# Mutations at the interface between a nanobody and an ATPase

A tyrosine on a helix of the target, an ATPase, marked the site examined here. An arginine and a phenylalanine lay about one helical turn away, and nearby ran a strand bearing isoleucine, serine, arginine and threonine side chains.

Target sequence: MATTTKNRFYDYVQENLNKYVEVHSYFSSCPLYGEIIEADSLSITLCSRYIDESNPTLNETYTLYLPLSSIISIRTL

Starting nanobody (VHH) sequence: QWQLVESGGGLVQAGGSLRLSCTASGFTVSSNIMAWYRQTAGNEREWVAFITSGGRTDYAKSVKGRFTISRDNAKNTVYLQMNSLKPEDTAVYYCATSDDDVLFDEEDLYWGQGTPVTVSS

In silico complex, binder last:
């Protein structure tokens, strides 16, 4: 290939929509976890769930918006 | 064709040091994220350290403070300096890169052949 494509990350995200991932980001000292529910050329949206097995009424769902430029690593779980 | 060749592995006593090298061809190490992974028998490869194209580094908690990743652009080579080695550091060490400045799942990375490191107690 005469040029490397710097869009491999975008292709990866499109291929893995609706999958749970682990993300390391420049903006967080901890790994981030969630399902990729949306993505475009500039960002991904993760949907995370908190599950309290002892008391399900405490279960929570929340969304995180991550700029692609903030992401160091991403892997499916 | 992109290639990565690791070297510098061997047998060392606990508390000792080794420096691993990863020489690239087909691309420049300063243009891509470069990383070290390691693998023990029967386990998945484990991330150890990375250096981004901009020179930012980070390390797995198990090696932070003991290992240092660096690069020599003139030699197109990335290093892993491993100090204060422990028996649990015994593994085959792999150099990896991607088509981007992001580390992906292992099937989406470019890999070297690996260099074995044994740390005896």
């Amino acid at each position: 290939m005469a040029t490397t494509t710097k869009n491999r990350f975008y292709d990866y995200v499109q291929e893995n929509l609706n999958k749970y991932v682990e993300v390391h980001s420049y903006f967080s000292s901890c790994p981030l976890y969630g399902e990729i529910i949306e993505a475009d050329s500039l960002s991904i949206t993760l949907c995370s769930r908190y599950i309290d097995e002892s008391n399900p009424t405490l279960n929570e769902t929340y969304t995180l918006y991550l700029p692609l430029s903030s992401i160091i690593s991403i892997r499916t779980l | 064709q992109w290639q990565l060749v690791e070297s510098g592995g061997g047998l060392v006593q606990a508390g000792g040091s080794l420096r691993l090298s990863c020489t690239a061809s087909g691309f420049t190490v300063s243009s891509n994220i470069m990383a070290w992974y390691r693998q023990t028998a029967g386990n998945e490869r484990e991330w150890v350290a990375f250096i981004t194209s901009g020179g930012r580094t980070d390390y797995a908690k198990s090696v932070k403070g003991r290992f240092t990743i660096s690069r020599d652009n003139a030699k197109n080579t990335v290093y892993l300096q491993m100090n204060s080695l422990k028996p649990e550091d015994t593994a085959v060490y792999y150099c990896a890169t991607s088509d981007d400045d992001v580390l992906f799942d292992e099937e989406d990375l470019y890999w070297g052949q690996g260099t074995p490191v044994t740390v005896s107690s």

All structures and binding changes were computed predictions, not measurements. Each candidate was made from and compared with the parent, the best design up to that point. Residues were numbered sequentially along each chain, not by an antibody scheme.

## The binding loops CDR1, CDR2 and CDR3

With arginine 56 to lysine in CDR2 and phenylalanine 104 to asparagine in CDR3, the first candidate ranked below the parent in predicted binding. Lysine kept the positive charge, whereas asparagine replaced an aromatic ring with a small amide. Neither design could be placed reliably on the target, and the effects of the two mutations could not be separated.

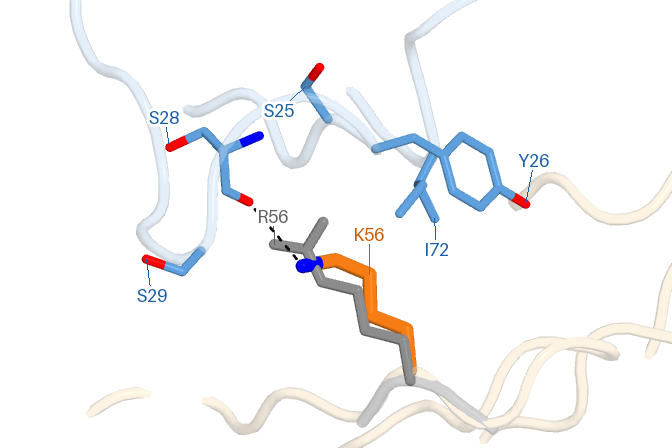
Arginine 56 to lysine, with the parent laid onto the candidate's pose, showing the old side chain in gray, the new in orange, and target Ser25, Tyr26, Ser28, Ser29 and Ile72 in blue. Throughout, dashed lines are the polar contacts of just the one model drawn; some don't hold up in repeat predictions, and the text doesn't count them.

The candidate carrying serine 31 to aspartate in CDR1 was predicted to associate about as readily as the parent. The new carboxylate only grazed target Lys6, perhaps too lightly for the opposite charges to matter. The mutation was not retained.

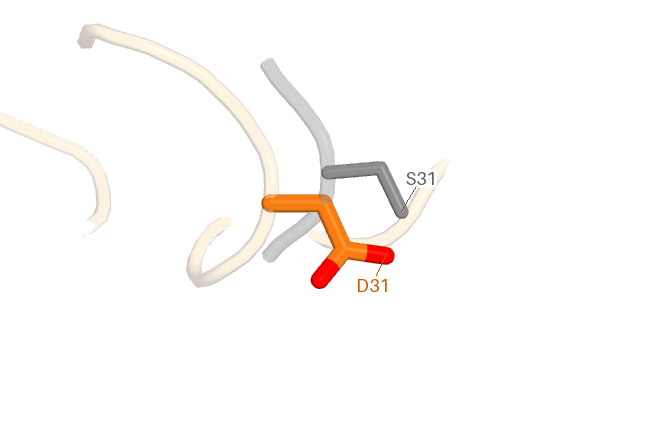
Serine 31 to aspartate, with no target residue near enough to be drawn.

After mutation of arginine 56 to tryptophan, modelled binding remained essentially unchanged. A large aromatic ring in place of the charged CDR2 side chain left the binder's placement as uncertain as before, and the starting design remained the parent.

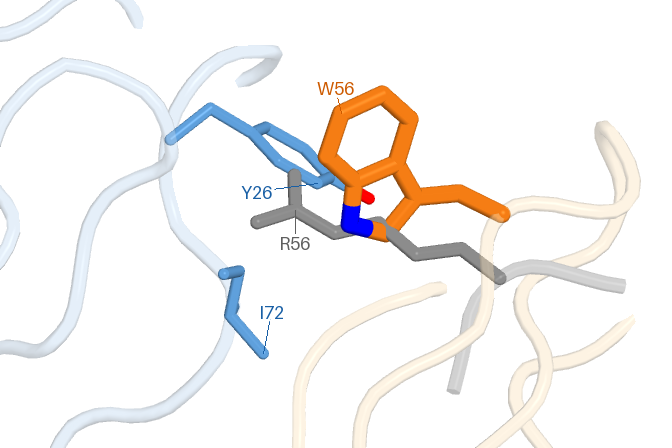
Arginine 56 to tryptophan, with target Tyr26 and Ile72.

Introducing arginine 56 to leucine together with valine 102 to tyrosine was predicted to lower binding. The pair removed a charge from CDR2 and added bulk to CDR3, but no dependable contacts were available to explain the decline.

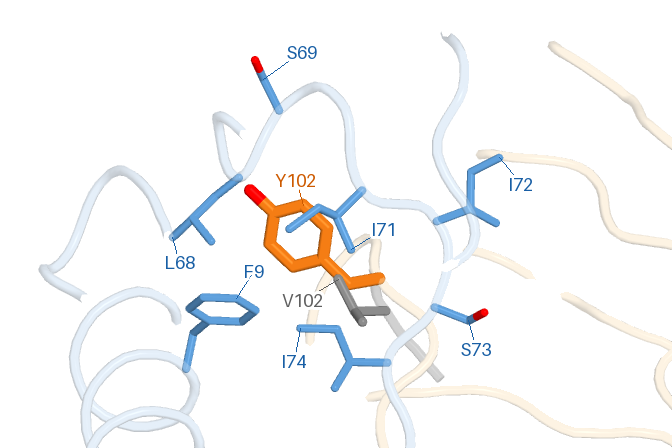
Valine 102 to tyrosine, with target residues including Phe9, Leu68, Ile71 and Ser73.

Introducing phenylalanine 50 to glutamate into CDR2 decreased the binder's computed affinity. Its orientation was again unresolved. Exchanging a hydrophobic ring for a carboxylate, which is costly to bury, may have removed useful packing surface.

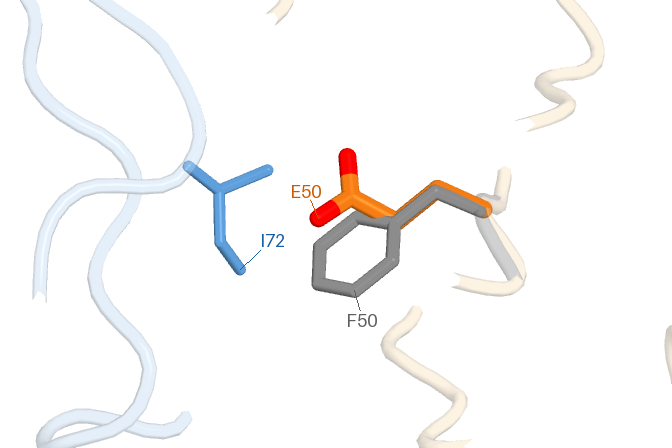
Phenylalanine 50 to glutamate beside target Ile72, with the parent laid onto the candidate's pose.

In the presence of arginine 56 to valine and leucine 103 to alanine, predicted binding appeared diminished. Both side chains became shorter, one in CDR2 and one in CDR3. Without a well-defined complex, the loss could not be traced to any interaction.

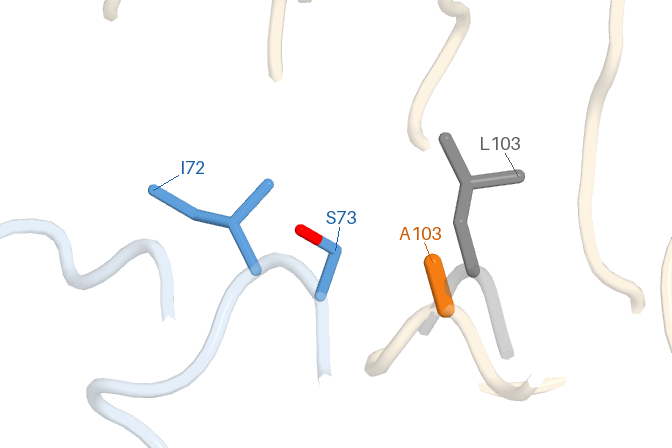
Leucine 103 to alanine, with target Ile72 and Ser73.

## CDR3 and the target helix

With phenylalanine 104 to tyrosine, the binder ranked far above the parent in predicted binding. Where no placement had been reliable, Tyr104 now lay against Arg8, Phe9 and Tyr12 of the target helix and Ile74 of the strand, and formed a hydrogen bond to the Phe9 backbone. Tyrosine differs from phenylalanine only by a hydroxyl, so that group probably supplied a polar anchor that fixed the ring between helix and strand. This candidate became the parent.

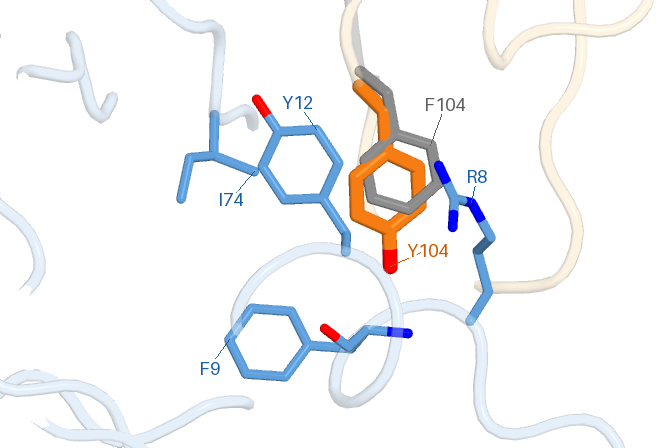
Phenylalanine 104 to tyrosine, with target Arg8, Phe9, Tyr12 and Ile74.

The candidate with aspartate 101 to leucine in CDR3 was expected to associate about as readily as its parent. Aspartate had only brushed target Ile71 and Ile72, and leucine only brushed Ile72. The binder shifted, bringing its Trp47 and Phe50 against target His24 and its Thr52 against target Ile72. In exchange, binder Arg56 no longer packed against target Tyr26, nor binder Asp99 and Asp108 against target Arg8. These gains and losses may have cancelled, and Asp101 was kept.

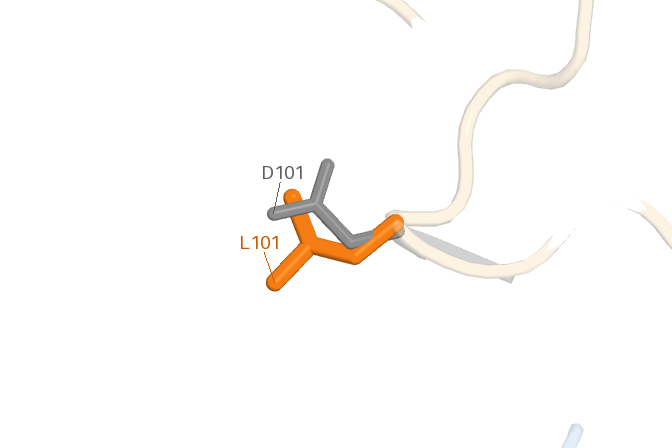
Aspartate 101 to leucine, with no target residue within drawing distance.

With arginine 56 to isoleucine and tyrosine 104 to leucine, modelled binding deteriorated relative to the parent. Ile56 rested on target Tyr26, as arginine had. Leu104 still met target Phe9 and Tyr12 but lost Arg8, Ile74 and the backbone hydrogen bond. Binder Asp100 gained packing against target Phe9 and hydrogen bonds to the Arg8 and Phe9 backbone, while binder Asp99 and Asp108 stopped packing against Arg8. The contacts suggested position 104 as the source of the loss, although this pair did not isolate it.

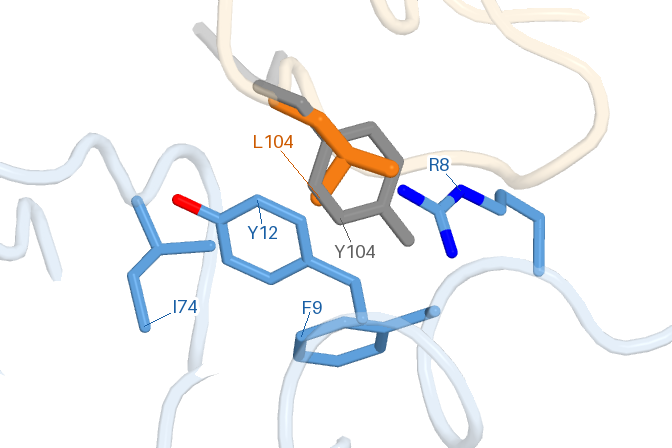
Tyrosine 104 to leucine, with target Arg8, Phe9, Tyr12 and Ile74.

## CDR3 along the strand and helix

Introducing tyrosine 110 to alanine at the end of CDR3 was predicted to reduce binding. Neither residue made a persistent contact with the target, so the interface did not explain the result. The ring may instead have supported the loop's own conformation.

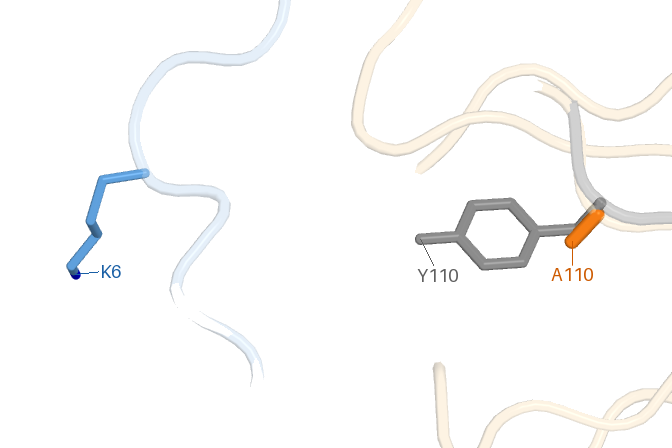
Tyrosine 110 to alanine, with target Lys6.

Introducing aspartate 100 to glutamate and valine 102 to leucine into CDR3 decreased the predicted affinity. Asp100 had made glancing contact with target Arg8 and Phe9, and Glu100 grazed only Arg8. Leu102 kept valine's packing against target Ile71 and Ser73 and added Ile72. Elsewhere, binder Trp47 and Arg56 reached target His24 and Ile72, respectively, and the salt bridge between binder Asp108 and target Arg8 disappeared. Additional packing therefore did not ensure improvement. One or both longer side chains may have fitted the loop less well.

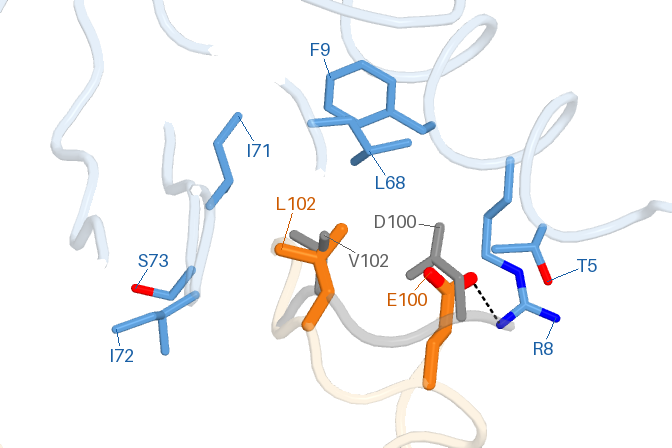
Aspartate 100 to glutamate and valine 102 to leucine, with target residues including Arg8, Phe9, Ile71, Ile72 and Ser73.

In the presence of aspartate 105 to threonine, computed binding appeared weaker. Asp105 had linked the target's helix and strand, hydrogen bonding to Tyr12 and to both the side chain and backbone of Thr76 while lying against Tyr12 and Arg75. Threonine retained only a light touch on Tyr12, probably because it lacked the reach and charge of the carboxylate.

The binder also moved. Its Trp47 and Phe50 met target His24, and its Arg56 traded packing against target Tyr26 for a hydrogen bond to the Ser25 backbone. Binder Asp99 and Val102 lost their packing against target Arg8 and Ile71, respectively.

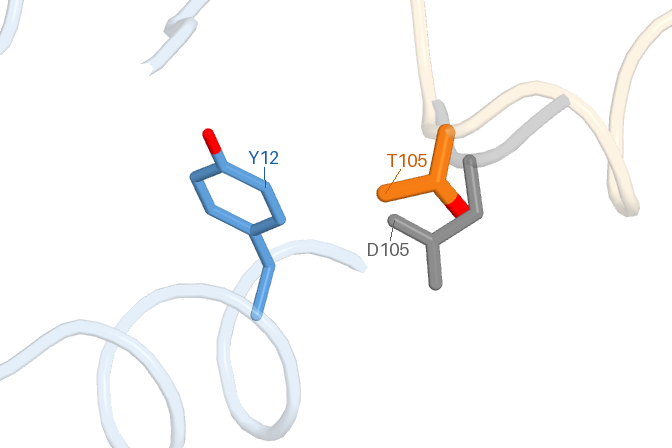
Aspartate 105 to threonine beside target Tyr12, with the parent laid onto the candidate's pose.

With aspartate 108 to asparagine, the candidate ranked above the parent in predicted binding. Asn108 still lay against target Arg8 but could not form the aspartate's salt bridge, and binder Asp105 lost its hydrogen bond to the side chain of target Thr76. These losses did not explain the gain. One possibility was that a neutral amide cost less to desolvate or eased repulsion within the strongly acidic CDR3. This candidate, carrying Tyr104 and Asn108, became the parent.

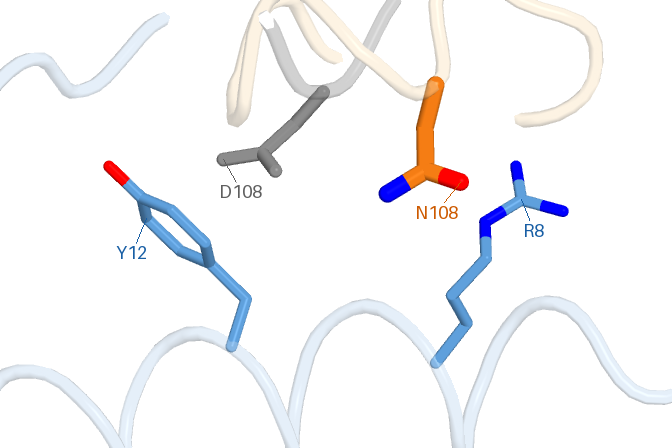
Aspartate 108 to asparagine, with target Arg8 and Tyr12.

The candidate bearing tyrosine 104 to leucine as its only new mutation was predicted to associate far less readily than the parent. In that parent, Tyr104 nestled against target Arg8, Phe9 and Tyr12, whereas with leucine the binder had no reliable placement. This isolated the mutation previously paired with a change at position 56, and suggested that hydrophobicity alone could not replace the phenol ring.

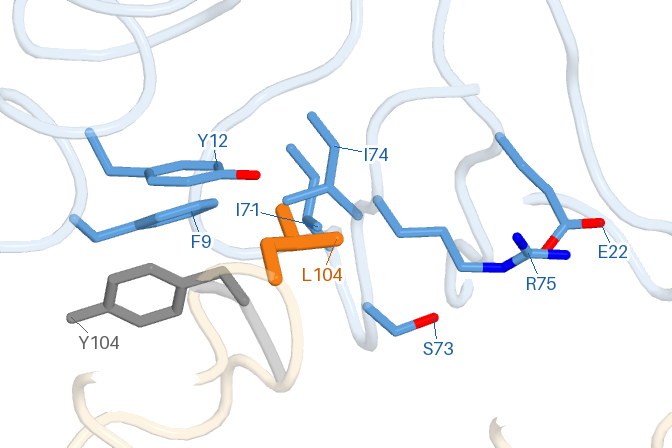
Tyrosine 104 to leucine, with the candidate laid onto the parent's pose among target residues including Phe9, Tyr12 and Ile74.

After mutation of leucine 103 to isoleucine, modelled binding persisted at about the parent's level. Both residues formed backbone-to-backbone hydrogen bonds with target Ile72 and Ile74 and rested against Ser73. Such strand pairing relies on the main chain, which probably explained why an isomeric side chain was tolerated. Leu103 was kept.

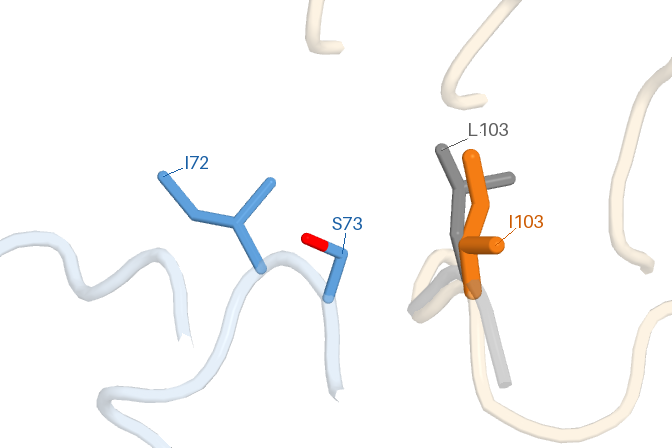
Leucine 103 to isoleucine, with target Ile72 and Ser73.

## The target loops at Lys6 and Tyr26

Introducing threonine 52 to asparagine in CDR2 and aspartate 99 to glutamate in CDR3 was predicted to raise binding. Thr52 had packed against target Tyr26 and Ile72, whereas Asn52 formed a hydrogen bond to Tyr26. The salt bridge from Asp99 to target Arg8 gave way to faint contacts between Glu99 and target Lys6 and Arg8. In addition, binder Phe50 settled against target Tyr26, and binder Asp100 gained a hydrogen bond to the backbone of target Phe9.

A better fit around Tyr26 and the helix may have outweighed the lost ion pair, but neither mutation was tested alone. Both were carried into the new parent.

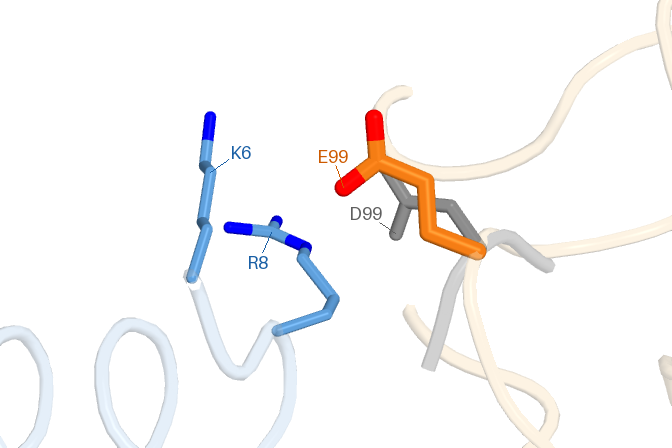
Aspartate 99 to glutamate near target Lys6 and Arg8, with the parent laid onto the candidate's pose.

## The surface around target Tyr12

Introducing tyrosine 104 to isoleucine into the binder greatly decreased its computed affinity. Ile104 preserved packing against target Arg8, Phe9 and Ile74 but lost Tyr12 and the hydrogen bond to the Phe9 backbone. Binder Asp100 gained packing against target Asn7 and Phe9 and a hydrogen bond to the Arg8 backbone, which did not compensate. Like leucine, isoleucine apparently reproduced only part of the ring's packing and none of its polar bonding.

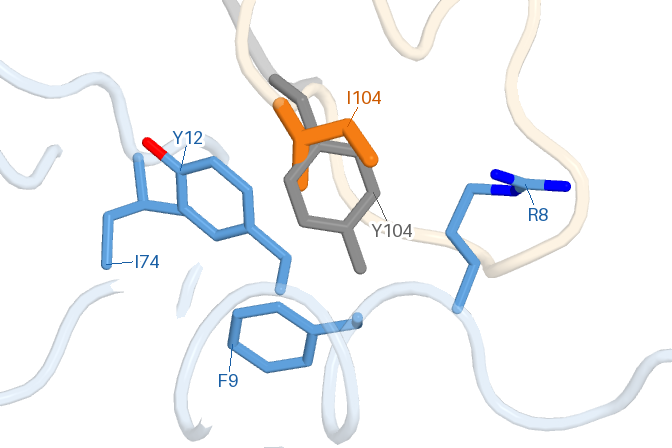
Tyrosine 104 to isoleucine, with target Arg8, Phe9, Tyr12 and Ile74.

In the presence of tyrosine 104 to asparagine and aspartate 105 to glutamate, predicted binding appeared sharply diminished. The original pair had together engaged target Arg8, Phe9, Tyr12, Ile74, Arg75 and Thr76, but the candidate could not be positioned with confidence. Asparagine offered hydrogen bonding without a ring, and glutamate kept the charge on a longer side chain. Either change could have contributed, and the parent was retained.

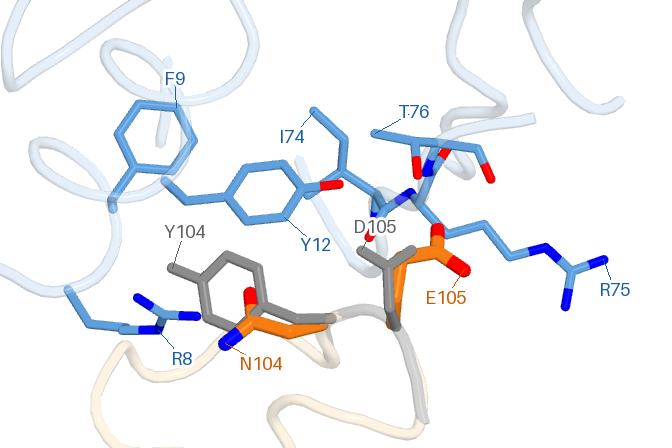
Tyrosine 104 to asparagine and aspartate 105 to glutamate, with the candidate laid onto the parent's pose beside target Arg8, Phe9, Tyr12, Ile74, Arg75 and Thr76.

## The interface as a whole

The best design combined threonine 52 to asparagine, aspartate 99 to glutamate, phenylalanine 104 to tyrosine and aspartate 108 to asparagine. It ranked far above the starting nanobody in predicted binding, and its interface was modelled with confidence.

Best design sequence: QWQLVESGGGLVQAGGSLRLSCTASGFTVSSNIMAWYRQTAGNEREWVAFINSGGRTDYAKSVKGRFTISRDNAKNTVYLQMNSLKPEDTAVYYCATSEDDVLYDEENLYWGQGTPVTVSS

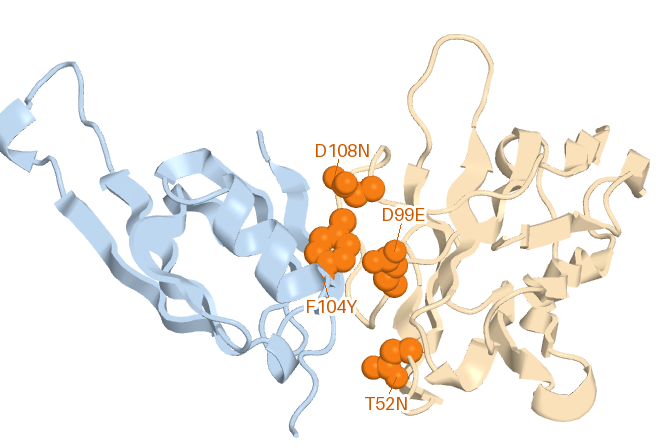
The whole final complex, with the target in pale blue, the binder in pale orange and the side chains that differ from the start as orange spheres.

Above all, the predictions favored tyrosine at binder position 104, where it packed against target Arg8, Phe9, Tyr12 and Ile74 and hydrogen bonded to the helix backbone. Beside it they favored aspartate at 105, spanning target Tyr12, Arg75 and Thr76. Binder position 103 paired its backbone with the target strand and accepted leucine or isoleucine. Binder Val102 covered target Ile71 and Ser73, and binder Asp100 engaged target Arg8 and the Phe9 backbone.

Around target Tyr26, the favored CDR2 arrangement comprised an aromatic Phe50, a hydrogen-bonding Asn52 (tested only with Glu99) and Arg56 as a packing partner. Neutral asparagine was preferred to aspartate at binder position 108, and the best design needed no salt bridge to target Arg8.

The predictions disfavored phenylalanine, leucine or isoleucine at binder position 104, threonine at 105 and the joint lengthening of side chains 100 and 102. They also argued against glutamate at 50 and against trimming Tyr110 to alanine, even though that residue made no lasting contact with the target.